# Designing a minibinder for a Crenobacter luteus protein

The target is the bacterial transcription activator effector binding domain-containing protein from Crenobacter luteus.

Target sequence: MQHKTVASQLVLFRRECLTIPQVAGFADRHCAAIRDEAARCGLAVAGPWIFVSHGLPDNPDQQYWVDFCLPVAPPLDASLADGAALKELEAFSCISETYKGKLADLFAAGYAPLLREAARAGEQLSGQSREVYWRWLGADSPDNCVEIQFGLSRR

Starting binder sequence: GVSSIKIFVFLRAFYTQPKEPKEEFKKIIRKGIKLIKKSAKKFADKEKEKLEKEGKVALAFLSEVLSEMLANYSPKIKRILNFLINS

Structure prediction before any mutation:
């Protein structure tokens, strides 16, 4: 478990109101749309995918907001990005754990150890979480690298 | 609280498996979560600190309820619940 402050960054994004069962389907569609928008607008990719969850629902029917984000470099000409879904993804005080392996084990081998450590340390979580896909080679790849981040409610 | 975030992680695990869960498993998980929340609500007005400490107990209760209701259901669901409880 690491404590860190993630700097703000410019992202292309799609925001979705979804349920936990819907995450994978929306991720596929929105990531495709964001890549197409980056290419169409000539925006240079500047970092890994970031999936931002606003809320930690505990019911499969509960809707919550997710931002599917792709960091981009500032455009050389601001008019090139007219109409693009750009925003500043805010700075983020969090605890983090990096998981390496297939997607199916992300929660048991990544999320669960991080939450156990957070509980031992008495950390108060804000309700925002992020998944940073440093390396993505497909759901079944043992070589994926995903950083899990839980926002802290304190400074 | 602590019980809510463990349920979140369990649900993310359950719905992120390579194969789509059978509908009968989805129904049982929903019922188990409802029972956990009903039990947690019973204590919420008295001891919030105890409720947070009992997040692991709530997941253990879900595992036991699911085991009783699923005489022949997949041990994969049981392993996921047991892992979250013991983590």
């Amino acid at each position: 478990m690491q404590h860190k402050t993630v700097a703000s960054q410019l992202v292309l994004f799609r925001r979705e109101c979804l349920t936990i069962p819907q995450v994978a389907g929306f991720a596929d569609r929105h990531c495709a749309a964001i890549r197409d928008e980056a290419a169409r607008c000539g925006l240079a990719v500047a970092g890994p995918w970031i999936f931002v969850s606003h809320g930690l629902p505990d019911n499969p029917d509960q809707q919550y907001w997710v931002d599917f984000c792709l960091p981009v470099a500032p455009p050389l000409d601001a008019s090139l990005a007219d109409g693009a879904a750009l925003k500043e993804l805010e700075a983020f005080s969090c605890i983090s754990e990096t998981y390496k392996g297939k997607l199916a084990d992300l929660f048991a081998a990544g999320y669960a150890p991080l939450l156990r450590e957070a509980a031992r340390a008495g950390e108060q979580l804000s309700g925002q979480s992020r998944e940073v896909y440093w390396r993505w080679l497909g759901a079944d790849s043992p070589d994926n690298c995903v950083e899990i981040q839980f926002g802290l409610s304190r400074r | 609280g602590v019980s809510s975030i463990k349920i979140f992680v369990f649900l993310r695990a359950f719905y992120t498996q390579p194969k789509e869960p059978k509908e009968e498993f989805k129904k049982i998980i929903r019922k188990g979560i409802k029972l956990i929340k009903k039990s947690a609500k019973k204590f919420a007005d008295k001891e919030k600190e105890k409720l947070e400490k009992e997040g692991k107990v709530a997941l253990a209760f879900l595992s036991e309820v699911l085991s009783e209701m699923l005489a022949n259901y997949s041990p994969k669901i049981k392993r996921i619940l047991n892992f979250l409880i013991n983590s």

All structures and binding outcomes here are computer predictions, not measurements.

## Round 1

Problem: How does the starting binder respond to p.Ala13Val, p.Tyr15Leu and p.Thr16Phe together in helix 1?

Solution: The variant greatly underperforms in silico, so the starting design remains the parent, the best design so far. In the parent, binder Ala13 touches target Phe107, Tyr15 rests against target Ile20, Pro21 and Pro60, and Thr16 meets target Leu103 and Phe107. The variant has no reliable bound arrangement, and no single swap can be blamed.

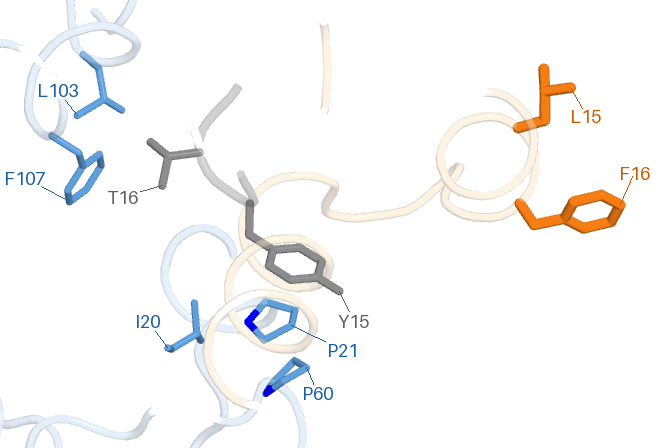
Swaps p.Tyr15Leu and p.Thr16Phe are overlaid on the parent's pose near target Ile20, Pro21, Pro60, Leu103 and Phe107, with old side chains gray, new ones orange and target residues blue. Dashes in these pictures mark polar contacts in a single prediction; a bond that most other predictions lack is treated as absent in the text.

## Round 2

Problem: What does p.Arg12Thr in helix 1 do?

Solution: Predicted affinity is far lower, and the parent stays. Binder Arg12 lies against target Ile20 and Phe107 and forms a salt bridge with target Glu131. With threonine, the binder cannot be placed with confidence. A short, neutral side chain probably struggles to replace arginine's combination of reach, packing and charge.

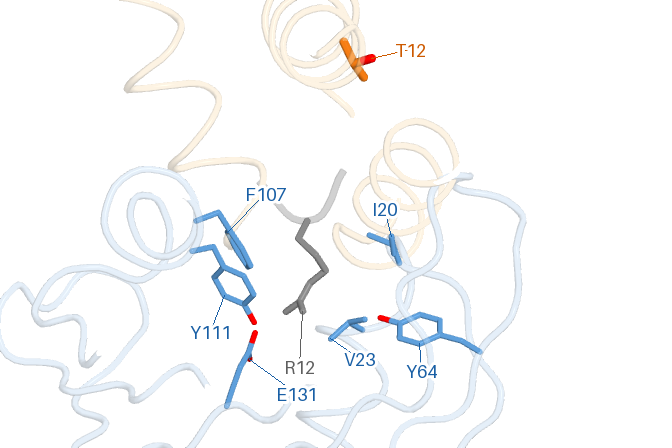
Swap p.Arg12Thr is overlaid on the parent's pose near target Ile20, Phe107 and Glu131.

## Round 3

Problem: Does reversing a charge in helix 3 with p.Lys38Glu matter?

Solution: Predicted affinity is about the same, and the swap is not kept. Neither side chain makes lasting contact with the target, which may explain the tolerance. Elsewhere, binder Ile80 picks up target Phe107 without evident benefit.

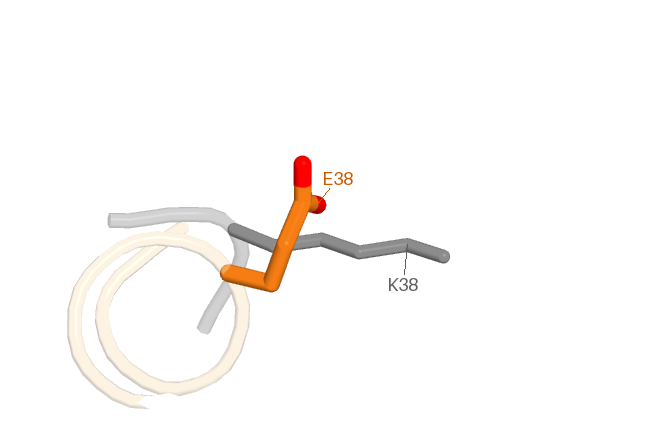
Swap p.Lys38Glu is shown with no target residue close enough to draw.

## Round 4

Problem: How does p.Phe83Leu in helix 5 fare?

Solution: It roughly matches the parent in silico and is set aside. Binder Phe83 touches target Ala112, whereas leucine touches nearby Ala108. Either hydrophobic side chain seems adequate against these small target residues.

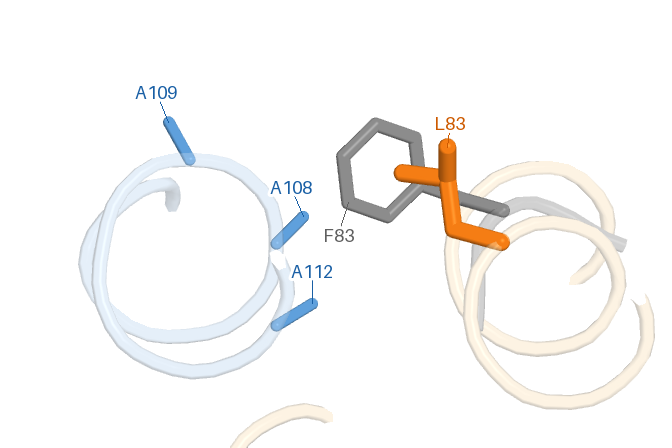
Swap p.Phe83Leu is shown with target Ala108, Ala109 and Ala112.

## Round 5

Problem: What follows from p.Leu11Ala in helix 1?

Solution: The swap is expected to hurt binding badly and is dropped. Binder Leu11 nestles among target Ile20, Asp58, Asn59 and Pro60, while the alanine variant finds no dependable pose. A lone methyl group probably provides too little hydrophobic surface to span this site.

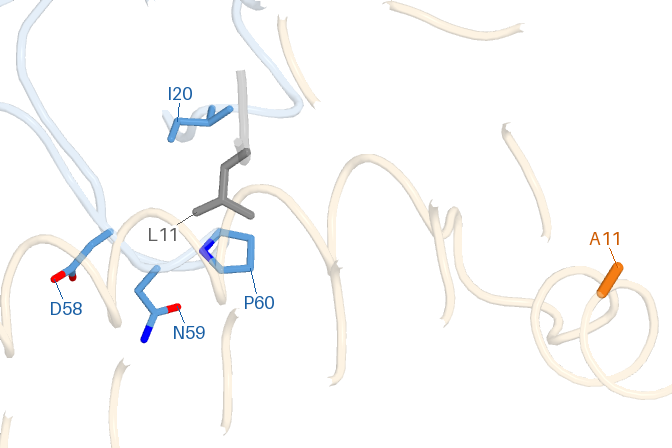
Swap p.Leu11Ala is overlaid on the parent's pose near target Ile20, Asp58, Asn59 and Pro60.

## Round 6

Problem: What happens with p.Arg12Val in helix 1?

Solution: This variant falls far below the parent in silico and is discarded. Its placement on the target is uncertain. Valine is hydrophobic, but it is short and cannot reproduce binder Arg12's salt bridge to target Glu131. Nonpolar character alone appears insufficient beside target Ile20 and Phe107.

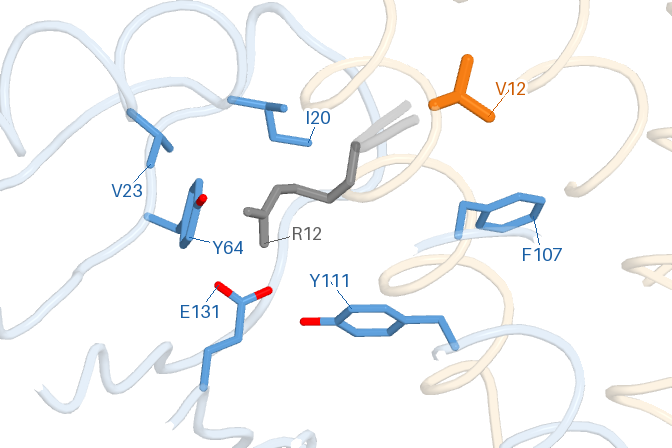
Swap p.Arg12Val is shown with target Ile20, Phe107 and Glu131.

## Round 7

Problem: What is the joint effect of p.Ser4His, p.Val9Tyr and p.Ala13Phe in helix 1?

Solution: Predicted affinity is essentially unchanged, so the parent stands. Binder His4 retains serine's hydrogen bond to target Asp58, adds one to the Leu56 backbone, and touches Leu56 and Pro57. Binder Tyr9 keeps target Tyr111 and Leu115 but trades Phe107 for Ala112. Binder Phe13 reaches target Ala104 as well as Phe107.

The pose also shifts. Binder Lys76 gains a salt bridge to target Asp58, binder Ile80 and Phe83 replace Tyr15 and Arg30 against target Pro60, and binder Pro18 leaves target Ala104. The larger rings seem to be accommodated, with gains and losses perhaps cancelling.

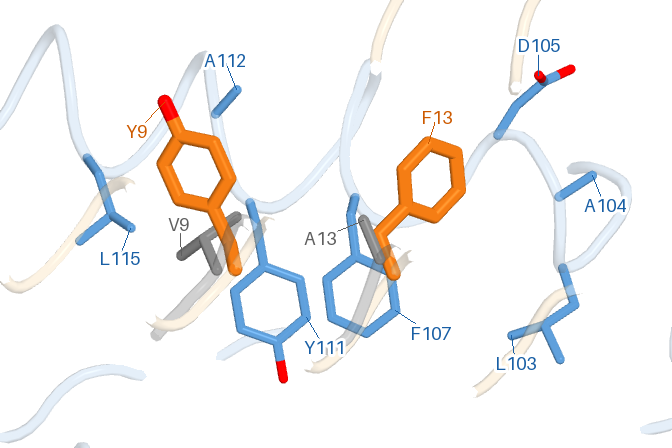
Swaps p.Val9Tyr and p.Ala13Phe are shown with target Ala104, Phe107, Tyr111, Ala112 and Leu115.

## Round 8

Problem: How does p.Phe8Ile in helix 1 compare with the parent?

Solution: It underperforms by a wide margin in silico and is not kept. Binder Phe8 sits against target Ile20, Leu56 and Pro57, but the isoleucine variant yields no trustworthy pose. Both residues are hydrophobic, so shape may matter: isoleucine branches close to the backbone and lacks the ring's reach.

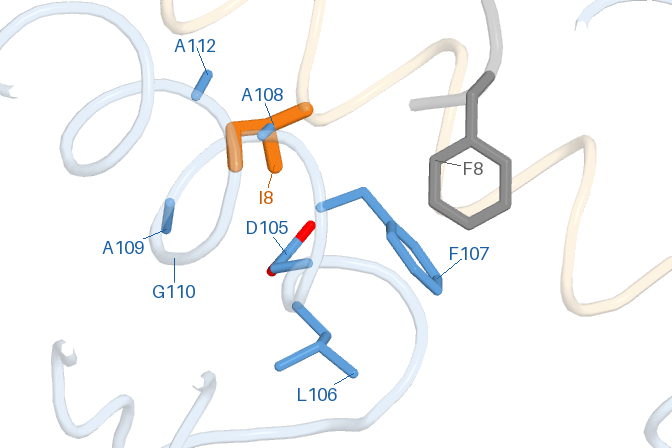
Swap p.Phe8Ile is overlaid on the parent's pose, with target Asp105, Phe107, Ala108 and Ala112 drawn.

## Round 9

Problem: Does reversing a charge in helix 2 with p.Lys31Glu matter?

Solution: Predicted affinity is far higher, and this variant becomes the parent. Neither side chain at binder position 31 holds a persistent target contact. Elsewhere, binder Gln17 gains a hydrogen bond to the target Ala104 backbone, binder Phe61 meets target Ala112, and binder Lys76 forms a salt bridge with target Asp58. Binder Tyr15, Thr16 and Pro18 release target Pro60, Leu103 and Ala104, respectively.

The effect seems indirect, perhaps through the binder's fold or overall charge. The contacts alone do not explain its size.

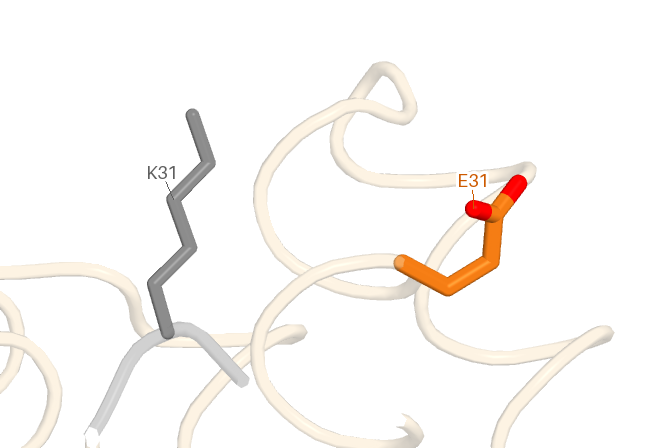
Swap p.Lys31Glu is shown with the earlier binder overlaid on the variant's pose and no target residue close enough to draw.

## Round 10

Problem: With Glu31 in the binder, what does p.Arg12Lys in helix 1 do?

Solution: The swap is expected to hurt greatly, and the parent is retained. Lysine still touches target Ile20 and Phe107 but loses the salt bridge to Glu131. The pose moves, separating binder Phe61 from target Ala108 and Ala112, and binder Lys76 from target Asp58. Binder Tyr15 and Arg30 meet target Pro60, and binder Thr16 regains target Leu103.

Positive charge alone is not enough in this parent. Arginine's longer, forked tip may help hold the pose, but the broken bridge cannot be separated from the other losses.

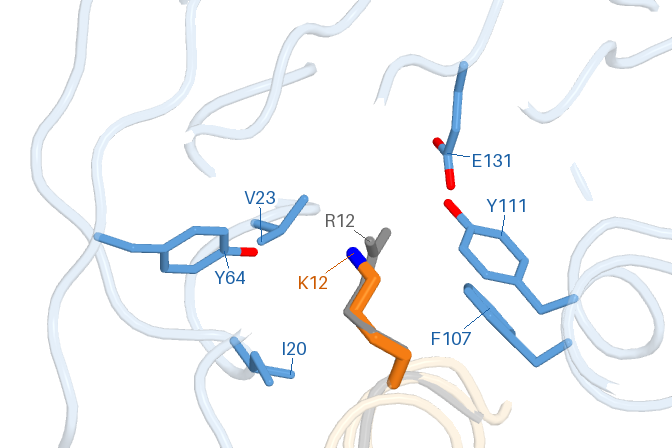
Swap p.Arg12Lys is shown with target Ile20, Tyr64, Phe107 and Glu131.

## Round 11

Problem: How does the binder respond to p.Leu11Gly in helix 1?

Solution: Predicted affinity is much lower, so the swap is dropped. No convincing complex emerges. Glycine removes the side chain that lies against target Ile20 and the Asp58 to Pro60 loop, and its flexibility may also loosen the helix.

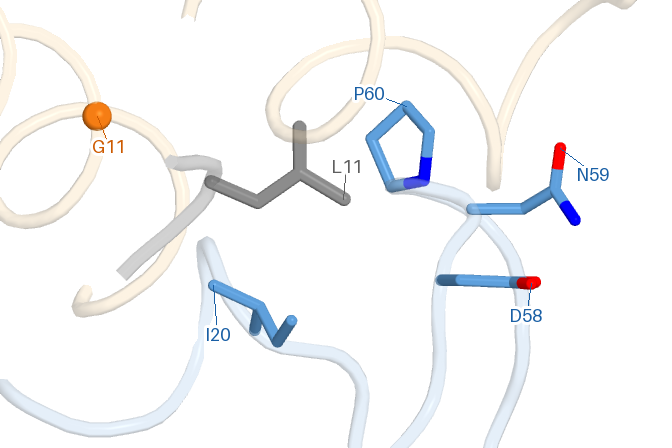
Swap p.Leu11Gly is overlaid on the parent's pose near target Ile20, Asp58, Asn59 and Pro60.

## Round 12

Problem: What about p.Leu11Glu at the same position?

Solution: It underperforms severely in silico, leaving the parent in place. Again the bound arrangement is uncertain. Glutamate has length, but would bring negative charge beside target Asp58 and the nonpolar Ile20 and Pro60. Together with alanine and glycine, it suggests that this site needs hydrophobic bulk.

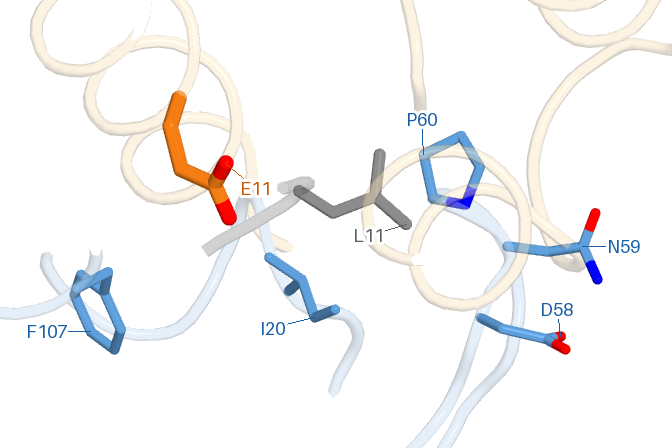
Swap p.Leu11Glu is overlaid on the parent's pose near target Ile20, Asp58, Asn59 and Pro60.

## Round 13

Problem: What comes of combining p.Tyr15Phe in helix 1, p.Ile36Lys in a loop and p.Lys38Glu in helix 3?

Solution: The variant outperforms the parent in silico, and all three swaps carry forward. Binder Phe15 keeps tyrosine's contacts with target Ile20 and Pro21, while binder positions 36 and 38 have no lasting target contact before or after. Binder Thr16 regains target Leu103, binder Arg79 loses a salt bridge to target Asp61, and binder Ile80 leaves target Pro60.

Removing the hydroxyl may suit a nonpolar patch, but no swap can take the credit alone. On its own, p.Lys38Glu makes little difference to the starting design.

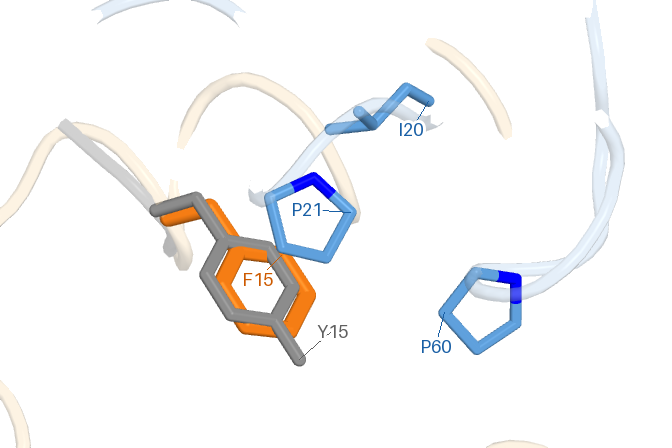
Swap p.Tyr15Phe is shown with target Ile20, Pro21 and Pro60.

## Round 14

Problem: How do p.Phe8Arg, p.Arg12Val and p.Ala13Thr fare together in helix 1?

Solution: Predicted affinity is lower, and none is kept. Binder Arg8 stays against target Leu56 and Pro57 and hydrogen-bonds to the Leu56 backbone, but loses phenylalanine's contacts with Ile20 and Tyr111. Binder Val12 retains target Ile20 and Phe107 without the Glu131 salt bridge. Binder Thr13 only grazes target Phe107, as alanine does, along with Ala108. The new hydrogen bond apparently cannot offset the combined losses.

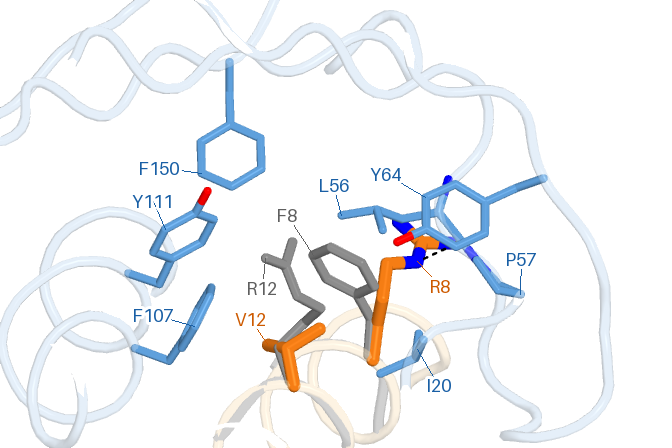
Swaps p.Phe8Arg and p.Arg12Val are shown with target Ile20, Leu56, Pro57, Phe107 and Tyr111.

## Round 15

Problem: What does p.Val9Leu in helix 1 change?

Solution: The variant is about level with the parent in silico and is not adopted. Leucine keeps target Tyr111 and reaches Ala112 and Leu115, but gives up Phe107. Binder Arg79 gains a hydrogen bond to target Asn59 and binder Phe83 meets target Pro21, while binder Phe8 loses target Ile20. The longer side chain seems to redistribute hydrophobic packing without improving it.

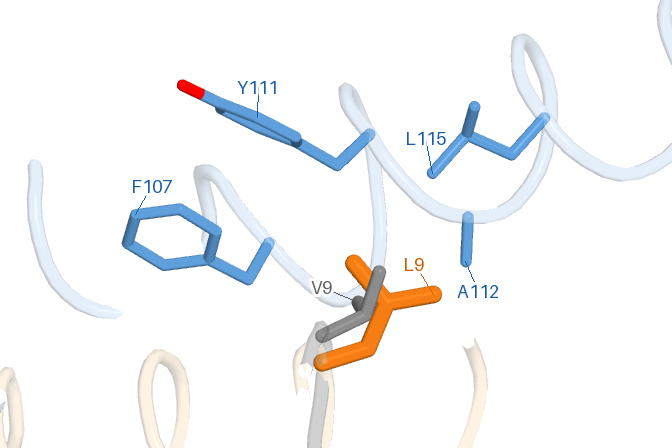
Swap p.Val9Leu is shown with target Phe107, Tyr111, Ala112 and Leu115.

## Round 16

Problem: What is the effect of p.Phe8Leu and p.Phe15Lys in helix 1 with p.Lys76Leu in helix 5?

Solution: The combination is expected to hurt, so the parent stays. Binder Leu8 keeps target Ile20, Leu56 and Pro57 but loses Tyr111. Binder Lys15 keeps target Pro21 but loses Ile20. Binder Leu76 cannot form lysine's salt bridge to target Asp58 and merely brushes Asn59.

Elsewhere, binder Arg12 gains a hydrogen bond to target Tyr111, binder Ala13 settles against target Phe107, and binder Arg79 pairs with target Asp61. The lost packing and charge pairing probably outweigh these gains, though each swap's share is unknown.

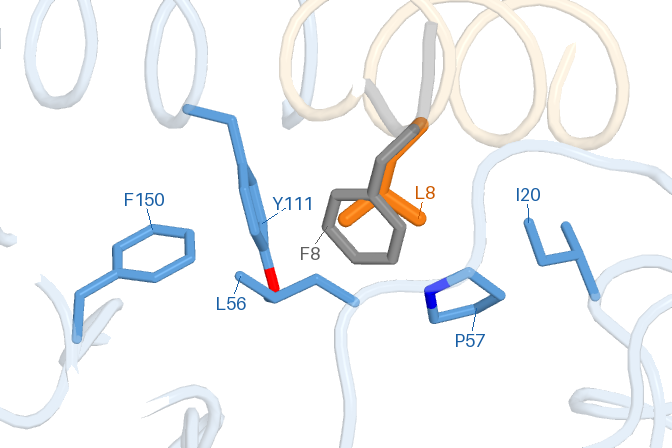
Swap p.Phe8Leu is shown with target Ile20, Leu56, Pro57 and Tyr111.

## Round 17

Problem: What results from p.Phe8Leu and p.Arg12Lys in helix 1 with p.Lys76Arg in helix 5?

Solution: Predicted affinity is little changed, and the parent is retained. Binder Leu8 holds target Leu56 and Pro57 but loses Ile20 and Tyr111. Binder Lys12 keeps target Ile20 and Phe107, exchanging the Glu131 salt bridge for a hydrogen bond to Tyr64. Binder Arg76 preserves the salt bridge to target Asp58 and adds a hydrogen bond to its backbone. Binder Ile80 gains target Pro60, while binder Thr16 loses target Leu103.

The new hydrogen bonds may compensate for the losses. Given round 10, the cost of p.Arg12Lys appears to depend on the surrounding sequence.

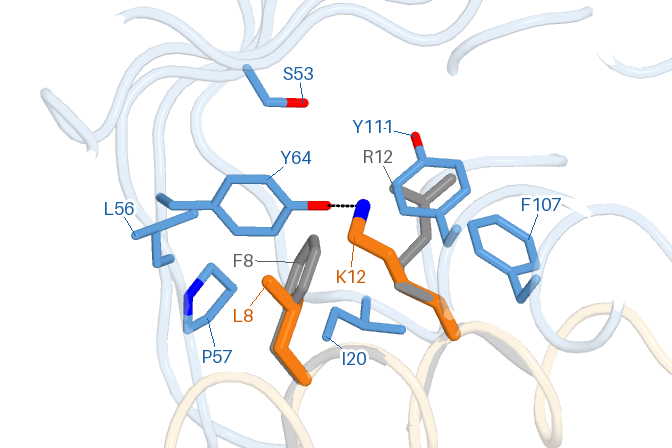
Swaps p.Arg12Lys and p.Phe8Leu are shown with target Ile20, Leu56, Pro57, Tyr64, Phe107 and Tyr111.

## The best design

The best design comes from round 13 and carries p.Tyr15Phe, p.Lys31Glu, p.Ile36Lys and p.Lys38Glu. It far outperforms the starting binder in silico, and its interface is predicted with confidence.

Final binder sequence: GVSSIKIFVFLRAFFTQPKEPKEEFKKIIREGIKLKKESAKKFADKEKEKLEKEGKVALAFLSEVLSEMLANYSPKIKRILNFLINS

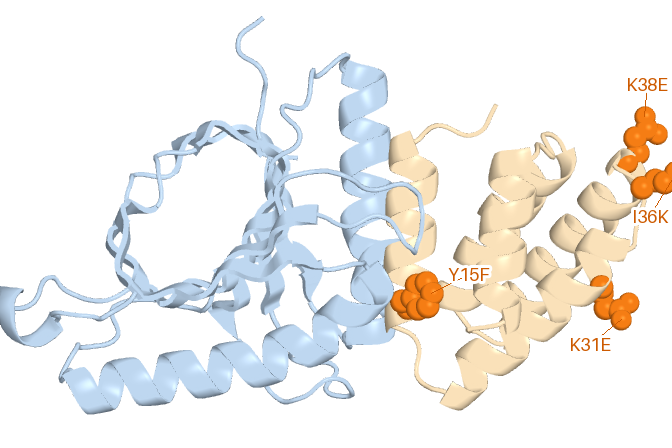
The final complex shows the target in pale blue, the binder in pale orange and side chains that differ from the start as orange spheres.

## What this target wants from a binder

The predictions favor an interface carried by binder helix 1. They favor leucine at binder position 11 against target Ile20 and the Asp58 to Pro60 loop, and phenylalanine at position 8 against target Ile20, Leu56, Pro57 and Tyr111. At binder position 12, arginine is the safest choice, lying along target Ile20 and Phe107 and pairing with Glu131. Leucine at 8 and lysine at 12 match the parent only when combined with arginine at 76.

Around this core, the best design has an aromatic ring at binder position 15 against target Ile20 and Pro21, and a positive charge at position 76 facing target Asp58, though neither is tested alone. Binder positions 9 and 83 tolerate more than one hydrophobic side chain. Away from the interface, the predictions strongly favor glutamate over lysine at binder position 31.

They disfavor tiny or acidic residues at binder position 11, short side chains at 12 and isoleucine at 8. Added bulk and new contacts do not by themselves raise predicted affinity.